Nanobody design against an Acidobacteriota peroxiredoxin

The target is a peroxiredoxin from Acidobacteriota, possibly a single domain of the full protein. The binder is a nanobody (VHH) of 113 residues, numbered sequentially along its chain and not by an antibody scheme. All structures and binding outcomes here are computed predictions, and none comes from an assay.

Target sequence: MVFFGMQKLKRMAIALTIASSFGVLTSEVAHAQQNVHAVIVAKADRKPAPHFDLVAADGKTVQVSNYRGKVVLLNFWATKCGGCILEIPSFMELQQTYGKNGFTAVGISADIPYEGLKSPDEAWGLVRPFMASHKLNYPILMGDDKVVDAYGFPSYPATYLIDRSGKIAATYVGVVSKDDVEANIKILLAEH

Starting design: EVQLVESGGGVVQPGGSLRLSCVASRITVRPNMMAWYRQTPGNQRDWLATILPGGRIKYADSVKGRFTVSRDNAKNTVYLQMNSLRPEDTALYYCRDDDNGYWGQGTLVTVSS

The two are predicted to dock like this:
């Protein structure tokens, strides 16, 4: 049962961004959330993704190095984070489209730091039912304060594109523009 | 309509302190991720701090140790305590509901001798 995003304000747009196919920011910018864009970092300037060693829903341990050779969309999210939930359908579509072609999405649950939970078992109690009811089609790993601090993002959701060599190529803080992240995924898939 | 109303801005000398308030209506501050930003003319808004639903707070390096965020759920209010203010802290300060993307109108802080 489920109430996310309770009452969205229907008309508050602040056009802090511009542009997309709708064109132009206007002065009537109401205070509304805008989907975020990111520019790919030049290959020579990319930095290694911080290491992690986290437990997946099936109990197996997964390291960031397990994904070398793949383009990874690494998403920090929480079950009670409304903006996080808004972008999940986009990531499921990307996983379905590109998941057999050298790409994977990976979700890191930050339910522990987000809610102030006391244990991974408590967090899995929220995350597993969410995964089942939304039929998530990509791996979910249990995060903690350590991995959240290592990546150092200011707010949720946060999403990183990691190239095939394990380096961060783009960072999104906020609800991702699917078209923007898809274009960047295609660029990264075409490298090497 | 959802409203976030900042107050407590004003003029203060370097080294002084101010406490900003952000009162929310039509949303509650506890279940939401709430944040403070500031903006100087001609620049994008800079993130300062975020308070998570569980009470954990993240700070930008530029304000860590000088600024403190707190939340009073009974008053539906988030606060920014600003200490050791510098001329570089002069800006329009905004409260934001980072979950839903709502901004306040801002409150002006001027730090000058």
């Amino acid at each position: 049962m489920v109430f996310f995003g309770m009452q969205k304000l229907k008309r508050m747009a602040i056009a802090l961004t511009i542009a997309s196919s709708f064109g132009v920011l206007t002065s009537e910018v109401a205070h509304a959330q805008q989907n975020v864009h990111a520019v790919i970092v030049a290959k020579a300037d990319r930095k290694p993704a911080p290491h992690f060693d986290l437990v997946a829903a099936d109990g197996k341990t997964v390291q960031v190095s397990n994904y070398r050779g793949k383009v990874v969309l690494l998403n920090f999210w929480a079950t009670k984070c409304g903006g996080c939930i808004l972008e999940i359908p986009s990531f499921m579509e990307l996983q379905q489209t590109y998941g057999k072609n050298g790409f994977t999405a990976v979700g890191i649950s930050a339910d522990i730091p987000y809610e102030g939970l006391k244990s991974p078992d408590e967090a899995w109690g929220l995350v597993r039912p969410f995964m089942a009811s939304h039929k998530l089609n990509y791996p979910i790993l249990m995060g903690d304060d350590k991995v959240v601090d290592a990546y150092g993002f200011p707010s949720y959701p946060a999403t990183y594109l990691i190239d095939r060599s394990g380096k961060i190529a783009a960072t999104y803080v906020g609800v991702v523009s699917k078209d923007d992240v898809e274009a960047n995924i295609k660029i990264l898939l075409a490298e090497h | 309509e959802v409203q976030l109303v900042e107050s407590g801005g004003g003029v203060v000398q370097p080294g002084g302190s101010l406490r900003l308030s952000c009162v929310a209506s039509r949303i509650t501050v506890r279940p939401n991720m709430m944040a403070w930003y500031r903006q100087t003319p001609g620049n994008q808004r800079d993130w300062l701090a975020t308070i998570l639903p569980g009470g954990r707070i993240k700070y930008a390096d530029s304000v860590k140790g000088r600024f403190t965020v707190s939340r009073d759920n009974a008053k539906n209010t988030v606060y920014l305590q600003m200490n050791s203010l510098r001329p570089e802290d002069t800006a329009l300060y905004y409260c934001r509901d980072d979950d839903n993307g709502y901004w306040g109108q801002g409150t002006l802080v001027t730090v000058s001798s």

The site on the target includes helical residues P113 to E115, a loop from G152 to P157, and the nearby acids D145 and D149. The stretch from K80 to L86 and a loop from H31 to Q34 also belong to it.

In the starting design, binder M33, L52 and P53 gather around target Y114, while binder G54 and D99 hydrogen bond to it. Binder W47, T50, K58 and D98 meet the target's F153 to S155, binder R56 pairs with target D145, and binder Y102 rests against target H31. Each step edits the working design, meaning the best one so far, and is compared with it.

Step 1. Under D99->W, predicted affinity for the target goes down. Binder D99, in CDR3, hydrogen bonds to target Y114, and with tryptophan there the complex cannot be modelled reliably. The indole cannot accept a hydrogen bond as the carboxylate does, so the edit probably removes a link that this arrangement of CDR3 needs. D99 stays.

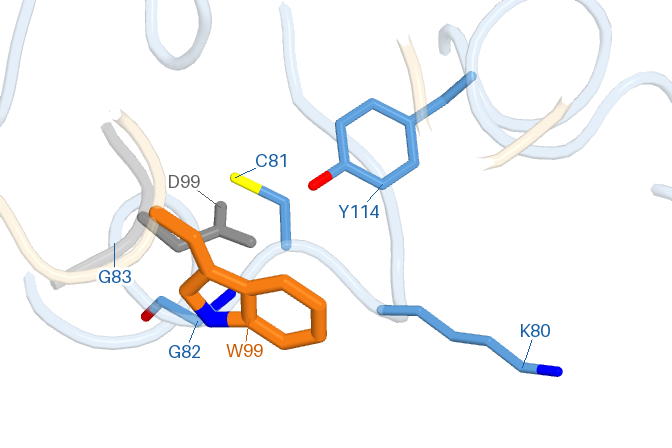
D99->W beside target K80 to G83 and Y114, with the old side chain gray, the new one orange and target residues blue. Here and below, any dashes link polar atoms that lie close in one sampled model; the text goes by what most predictions agree on, which may be fewer bonds.

Step 2. The P53->V variant is predicted to bind far less strongly than the working design. Binder P53, in CDR2, lies against target Y114, whereas the valine variant finds no dependable placement. Valine is similarly small and nonpolar, which suggests that proline's ring shape or its restraint on the backbone is what counts. P53 stays.

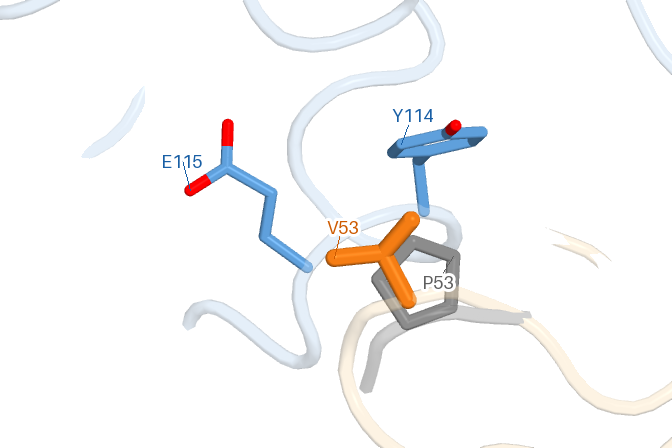
P53->V beside target Y114 and E115.

Step 3. The D99->L variant looks like a worse binder than the working design in the prediction. Leucine has no polar group to replace the hydrogen bond from binder D99 to target Y114, and the binding mode becomes uncertain. Since leucine is much smaller than tryptophan, the lost bond is a likelier common cause than bulk. The edit is dropped.

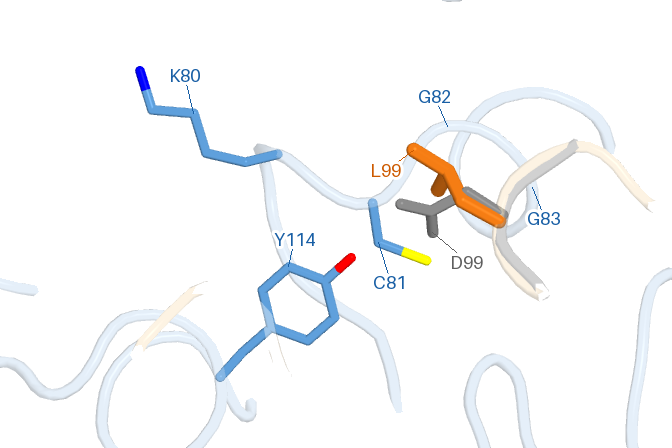
D99->L, laid onto the earlier design's pose, with target K80 to G83 and Y114.

Step 4. Computed affinity following R56->K turns out about unchanged. Binder R56, in CDR2, leans on target D145 and forms a salt bridge with it. With lysine the binder moves somewhat, and the new side chain bridges to both D145 and D149. Either positive residue appears to suit this acidic patch, and the working design keeps R56.

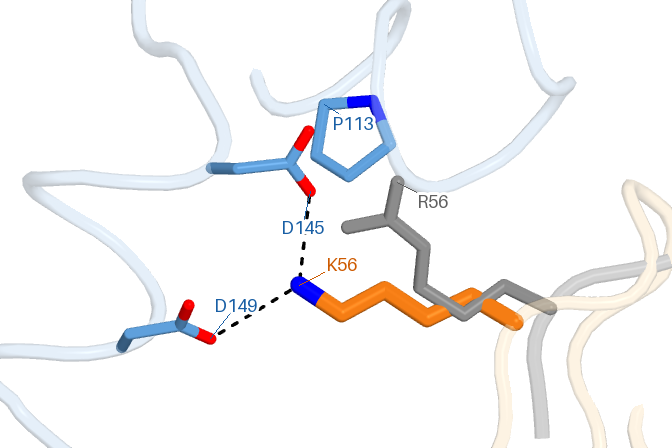
R56->K near target P113, D145 and D149.

Step 5. If we introduce L52->R, the prediction is much looser binding. Binder L52, in CDR2, sits against target Y114 and Y156, and the arginine variant has no trustworthy bound structure. A compact hydrocarbon suits these aromatic rings, while a long charged chain is probably costly to bury there. L52 stays.

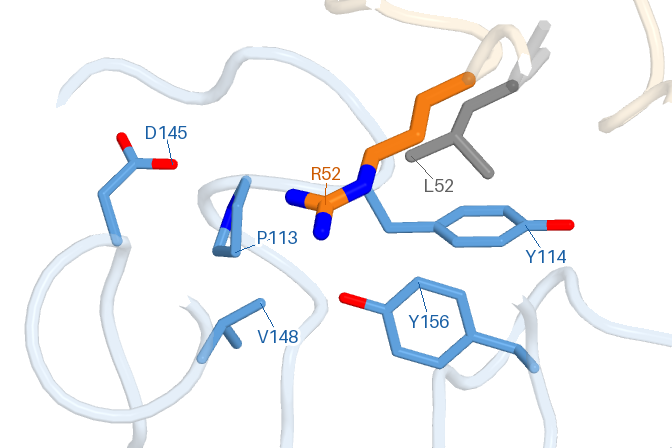
L52->R among target P113, Y114, D145, V148 and Y156.

Step 6. Under M33->A, modelled affinity holds roughly steady. Binder M33, in CDR1, reaches both target Y114 and Y156, but alanine touches only Y114. As the binder resettles, its D98 loses the hydrogen bond to target S155, its R30 comes against target E115, and its D99 gains a backbone hydrogen bond with target G82. These gains may offset the losses. M33 is retained.

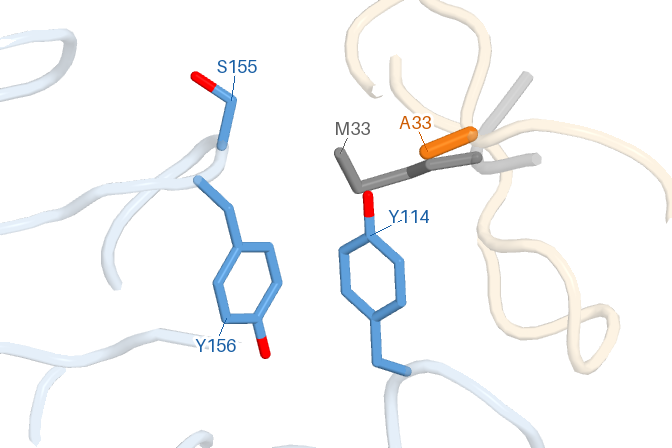
M33->A beside target Y114, S155 and Y156.

Step 7. With P53->T, G54->D and N100->T together, the variant is predicted to bind far less strongly than the working design. Binder P53 and G54 both engage target Y114, while N100 in CDR3 only grazes target Q33. The variant cannot be placed with confidence. The CDR2 edits are the natural suspects, but their effects cannot be separated here, and none of the three edits is kept.

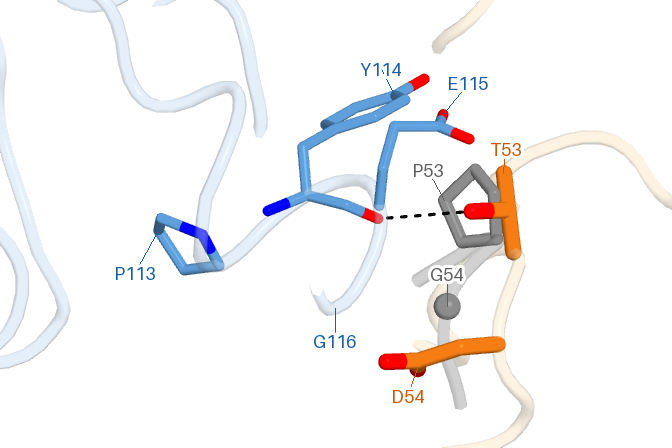
P53->T and G54->D beside target P113 to G116.

Step 8. The G54->D variant looks, by computation, like a far worse binder than the working design. The backbone hydrogen bond between binder G54 and target Y114 gives way to an uncertain complex, so this edit alone could account for the previous result. Aspartate may crowd the close backbone approach, and its charge may be unwelcome near target E115. G54 stays.

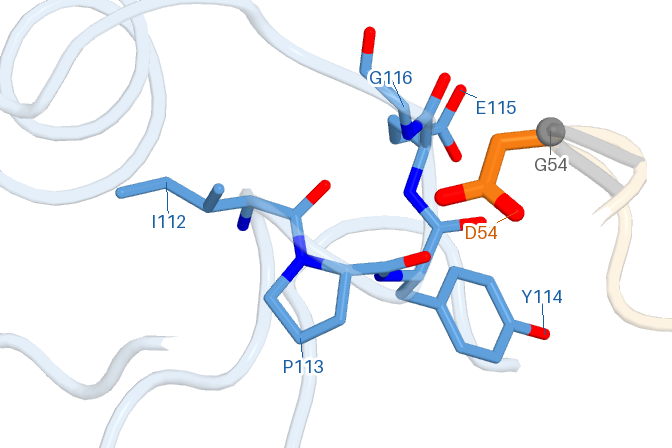
G54->D, laid onto the earlier design's pose, with target I112 to G116.

Step 9. Following L52->K, G54->L and G101->I, predicted affinity turns out far lower. Binder L52 normally contacts target Y114 and Y156, G54 bonds to Y114, and G101 in CDR3 brushes target H31 and Q33. No reliable arrangement emerges for the variant. Charge at 52 and bulk at 54 echo earlier losses, though no single edit can be blamed. All three are discarded.

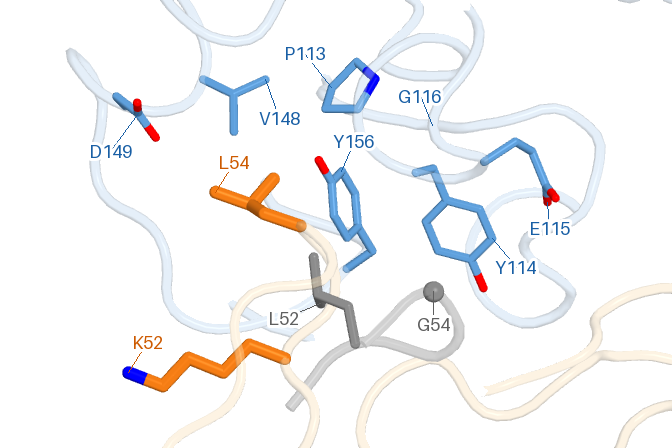
L52->K and G54->L near target P113 to G116, V148, D149 and Y156.

Step 10. If we introduce G54->A, we can expect looser binding. The loss is smaller than with aspartate, but even a methyl group leaves the binder without a clear position against target Y114. Charge therefore cannot be the whole explanation at binder position 54. The loop probably needs the close approach or the backbone angles that glycine allows, and G54 stays.

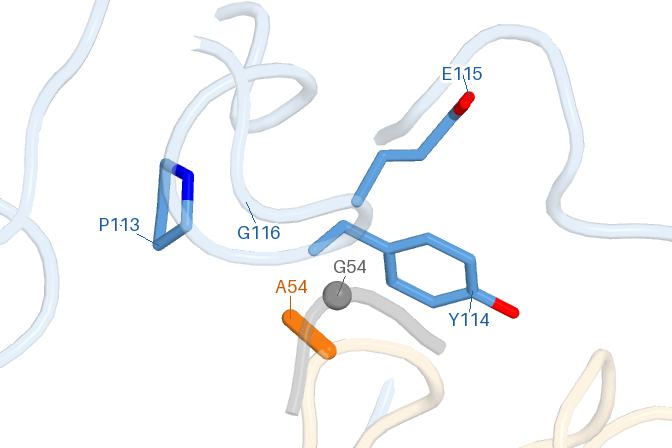
G54->A beside target P113 to G116.

Step 11. Under Y102->H, predicted affinity goes up. Binder Y102, in CDR3, rests against target H31, whereas histidine makes no lasting contact and the binder adjusts its position. The contacts do not explain the gain. H102 enters the working design.

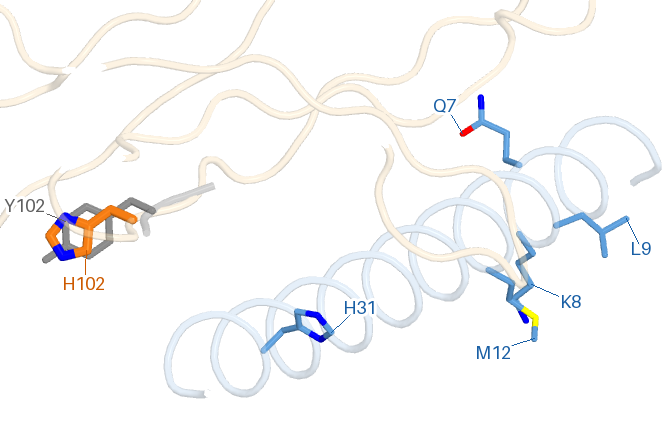
Y102->H with target Q7, K8, L9, M12 and H31.

Step 12. In the model, the N100->G variant seems to bind more strongly than the working design. Binder N100 has no persistent contact at this point, and glycine only skims target Q34 and V175. The larger changes come as the binder reseats. Its D98 trades a hydrogen bond to target S155 for one to Y114 and a backbone bond with G83, its D99 lets go of Y114, and its M33 gains contact with S155. Glycine's flexibility plausibly lets CDR3 take this shape. G100 is carried forward.

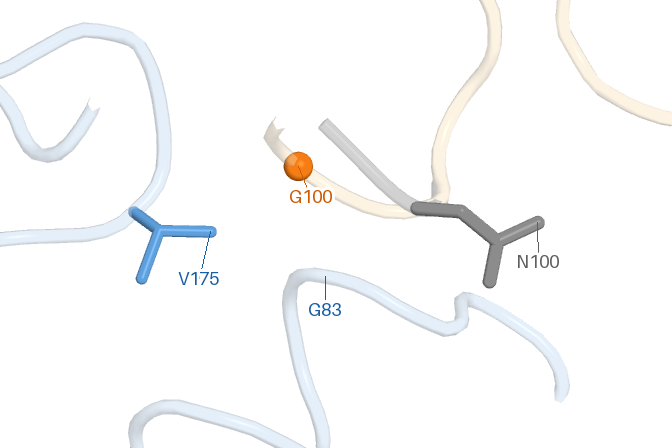
N100->G near target G83 and V175.

Step 13. The variant with T28->I, D99->W and H102->L looks like a better binder than the working design, as predicted. Binder position 28, in CDR1, has no stable contact before or after. Binder D99 only grazes target G82, G83 and L86, whereas W99 lies against G82 and L86. Binder L102, unlike the histidine, touches target A32 and shares a backbone hydrogen bond with it. No edit can be credited alone. Still, D99->W was unfavorable in step 1, and the likely difference is that binder D98 now holds Y114, freeing position 99 for a nonpolar surface. All three edits are kept.

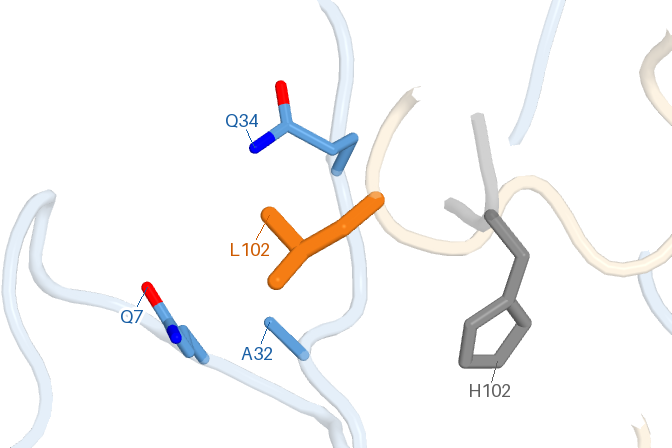
H102->L with target Q7, A32 and Q34, the old binder laid onto the new pose.

Step 14. Following R30->D, R96->L and G100->D, computed affinity turns out far lower. Binder R30, in CDR1, forms a salt bridge with target E115 and, despite the like charge, lies along target K80 and hydrogen bonds to its backbone. D30 keeps none of this. In CDR3, R96 grazes target Q34, while L96 grazes S155, V173 and G174. D100 loses glycine's backbone bond with target Q34 and only brushes G83, L86 and V175. The binder moves, and its W99 leaves target L86. The charge reversal at 30 and the loss of glycine are both plausible causes, but neither is isolated. The working design stands.

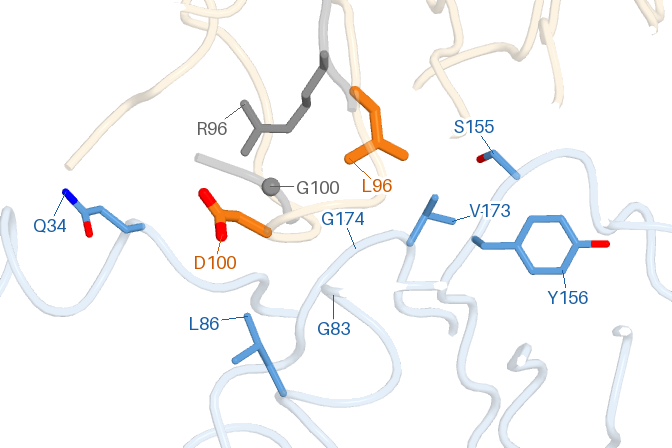
G100->D and R96->L with target Q34, G83, L86, S155, Y156, V173 and G174.

Step 15. If we introduce D98->N, the model gives looser binding. Binder D98 touches target C81 and hydrogen bonds to Y114 and to the backbones of G82 and G83. Asparagine preserves all of this except the bond to G82. A carboxylate accepts hydrogen bonds through both oxygens, so it probably serves this stretch of backbone better than an amide. D98 stays.

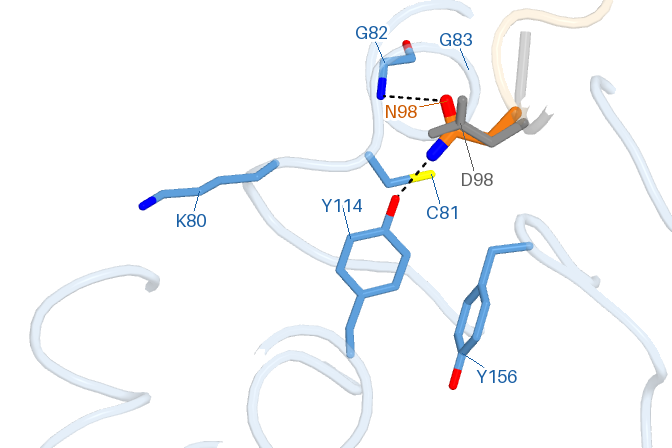
D98->N among target K80 to G83, Y114 and Y156.

The best design overall is that of step 13, which differs from the start by T28->I, D99->W, N100->G and Y102->L. It is predicted to bind far better than the starting design, with a confidently modelled interface.

Final design: EVQLVESGGGVVQPGGSLRLSCVASRIIVRPNMMAWYRQTPGNQRDWLATILPGGRIKYADSVKGRFTVSRDNAKNTVYLQMNSLRPEDTALYYCRDDWGGLWGQGTLVTVSS

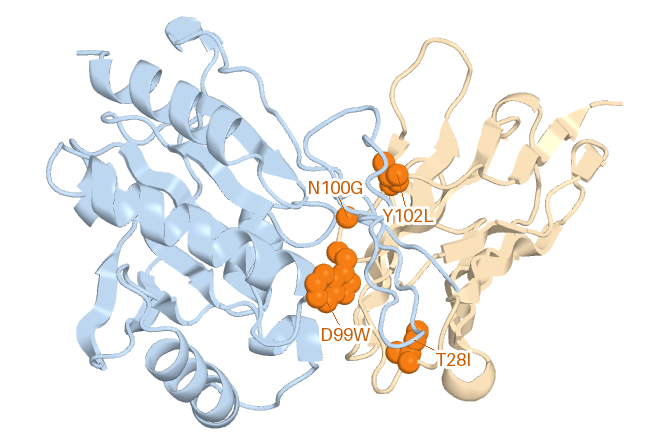
The whole final complex, with the target pale blue, the binder pale orange and side chains that differ from the start as orange spheres.

The predictions favor a binder built around target Y114 and Y156. In CDR2 they favor nonpolar leucine at 52, proline at 53 and glycine at 54, and they disfavor a positive charge at 52, valine in place of the proline and every side chain tried at 54. Binder position 33 tolerates methionine or alanine, and either arginine or lysine at 56 suits target D145 and D149. Binder W47, T50 and K58 hold the target's G152 to S155, although they are not varied here.

In CDR3, the predictions favor aspartate over asparagine at 98, linking target Y114 to the G82 and G83 backbone, and a flexible glycine at 100. The best design also has tryptophan at 99 against target L86, leucine at 102 against A32 and arginine at 30 by E115, though their separate contributions are unresolved. A nonpolar residue at 99 is best avoided while that position supplies the hydrogen bond to Y114, and looks acceptable once D98 takes over that role.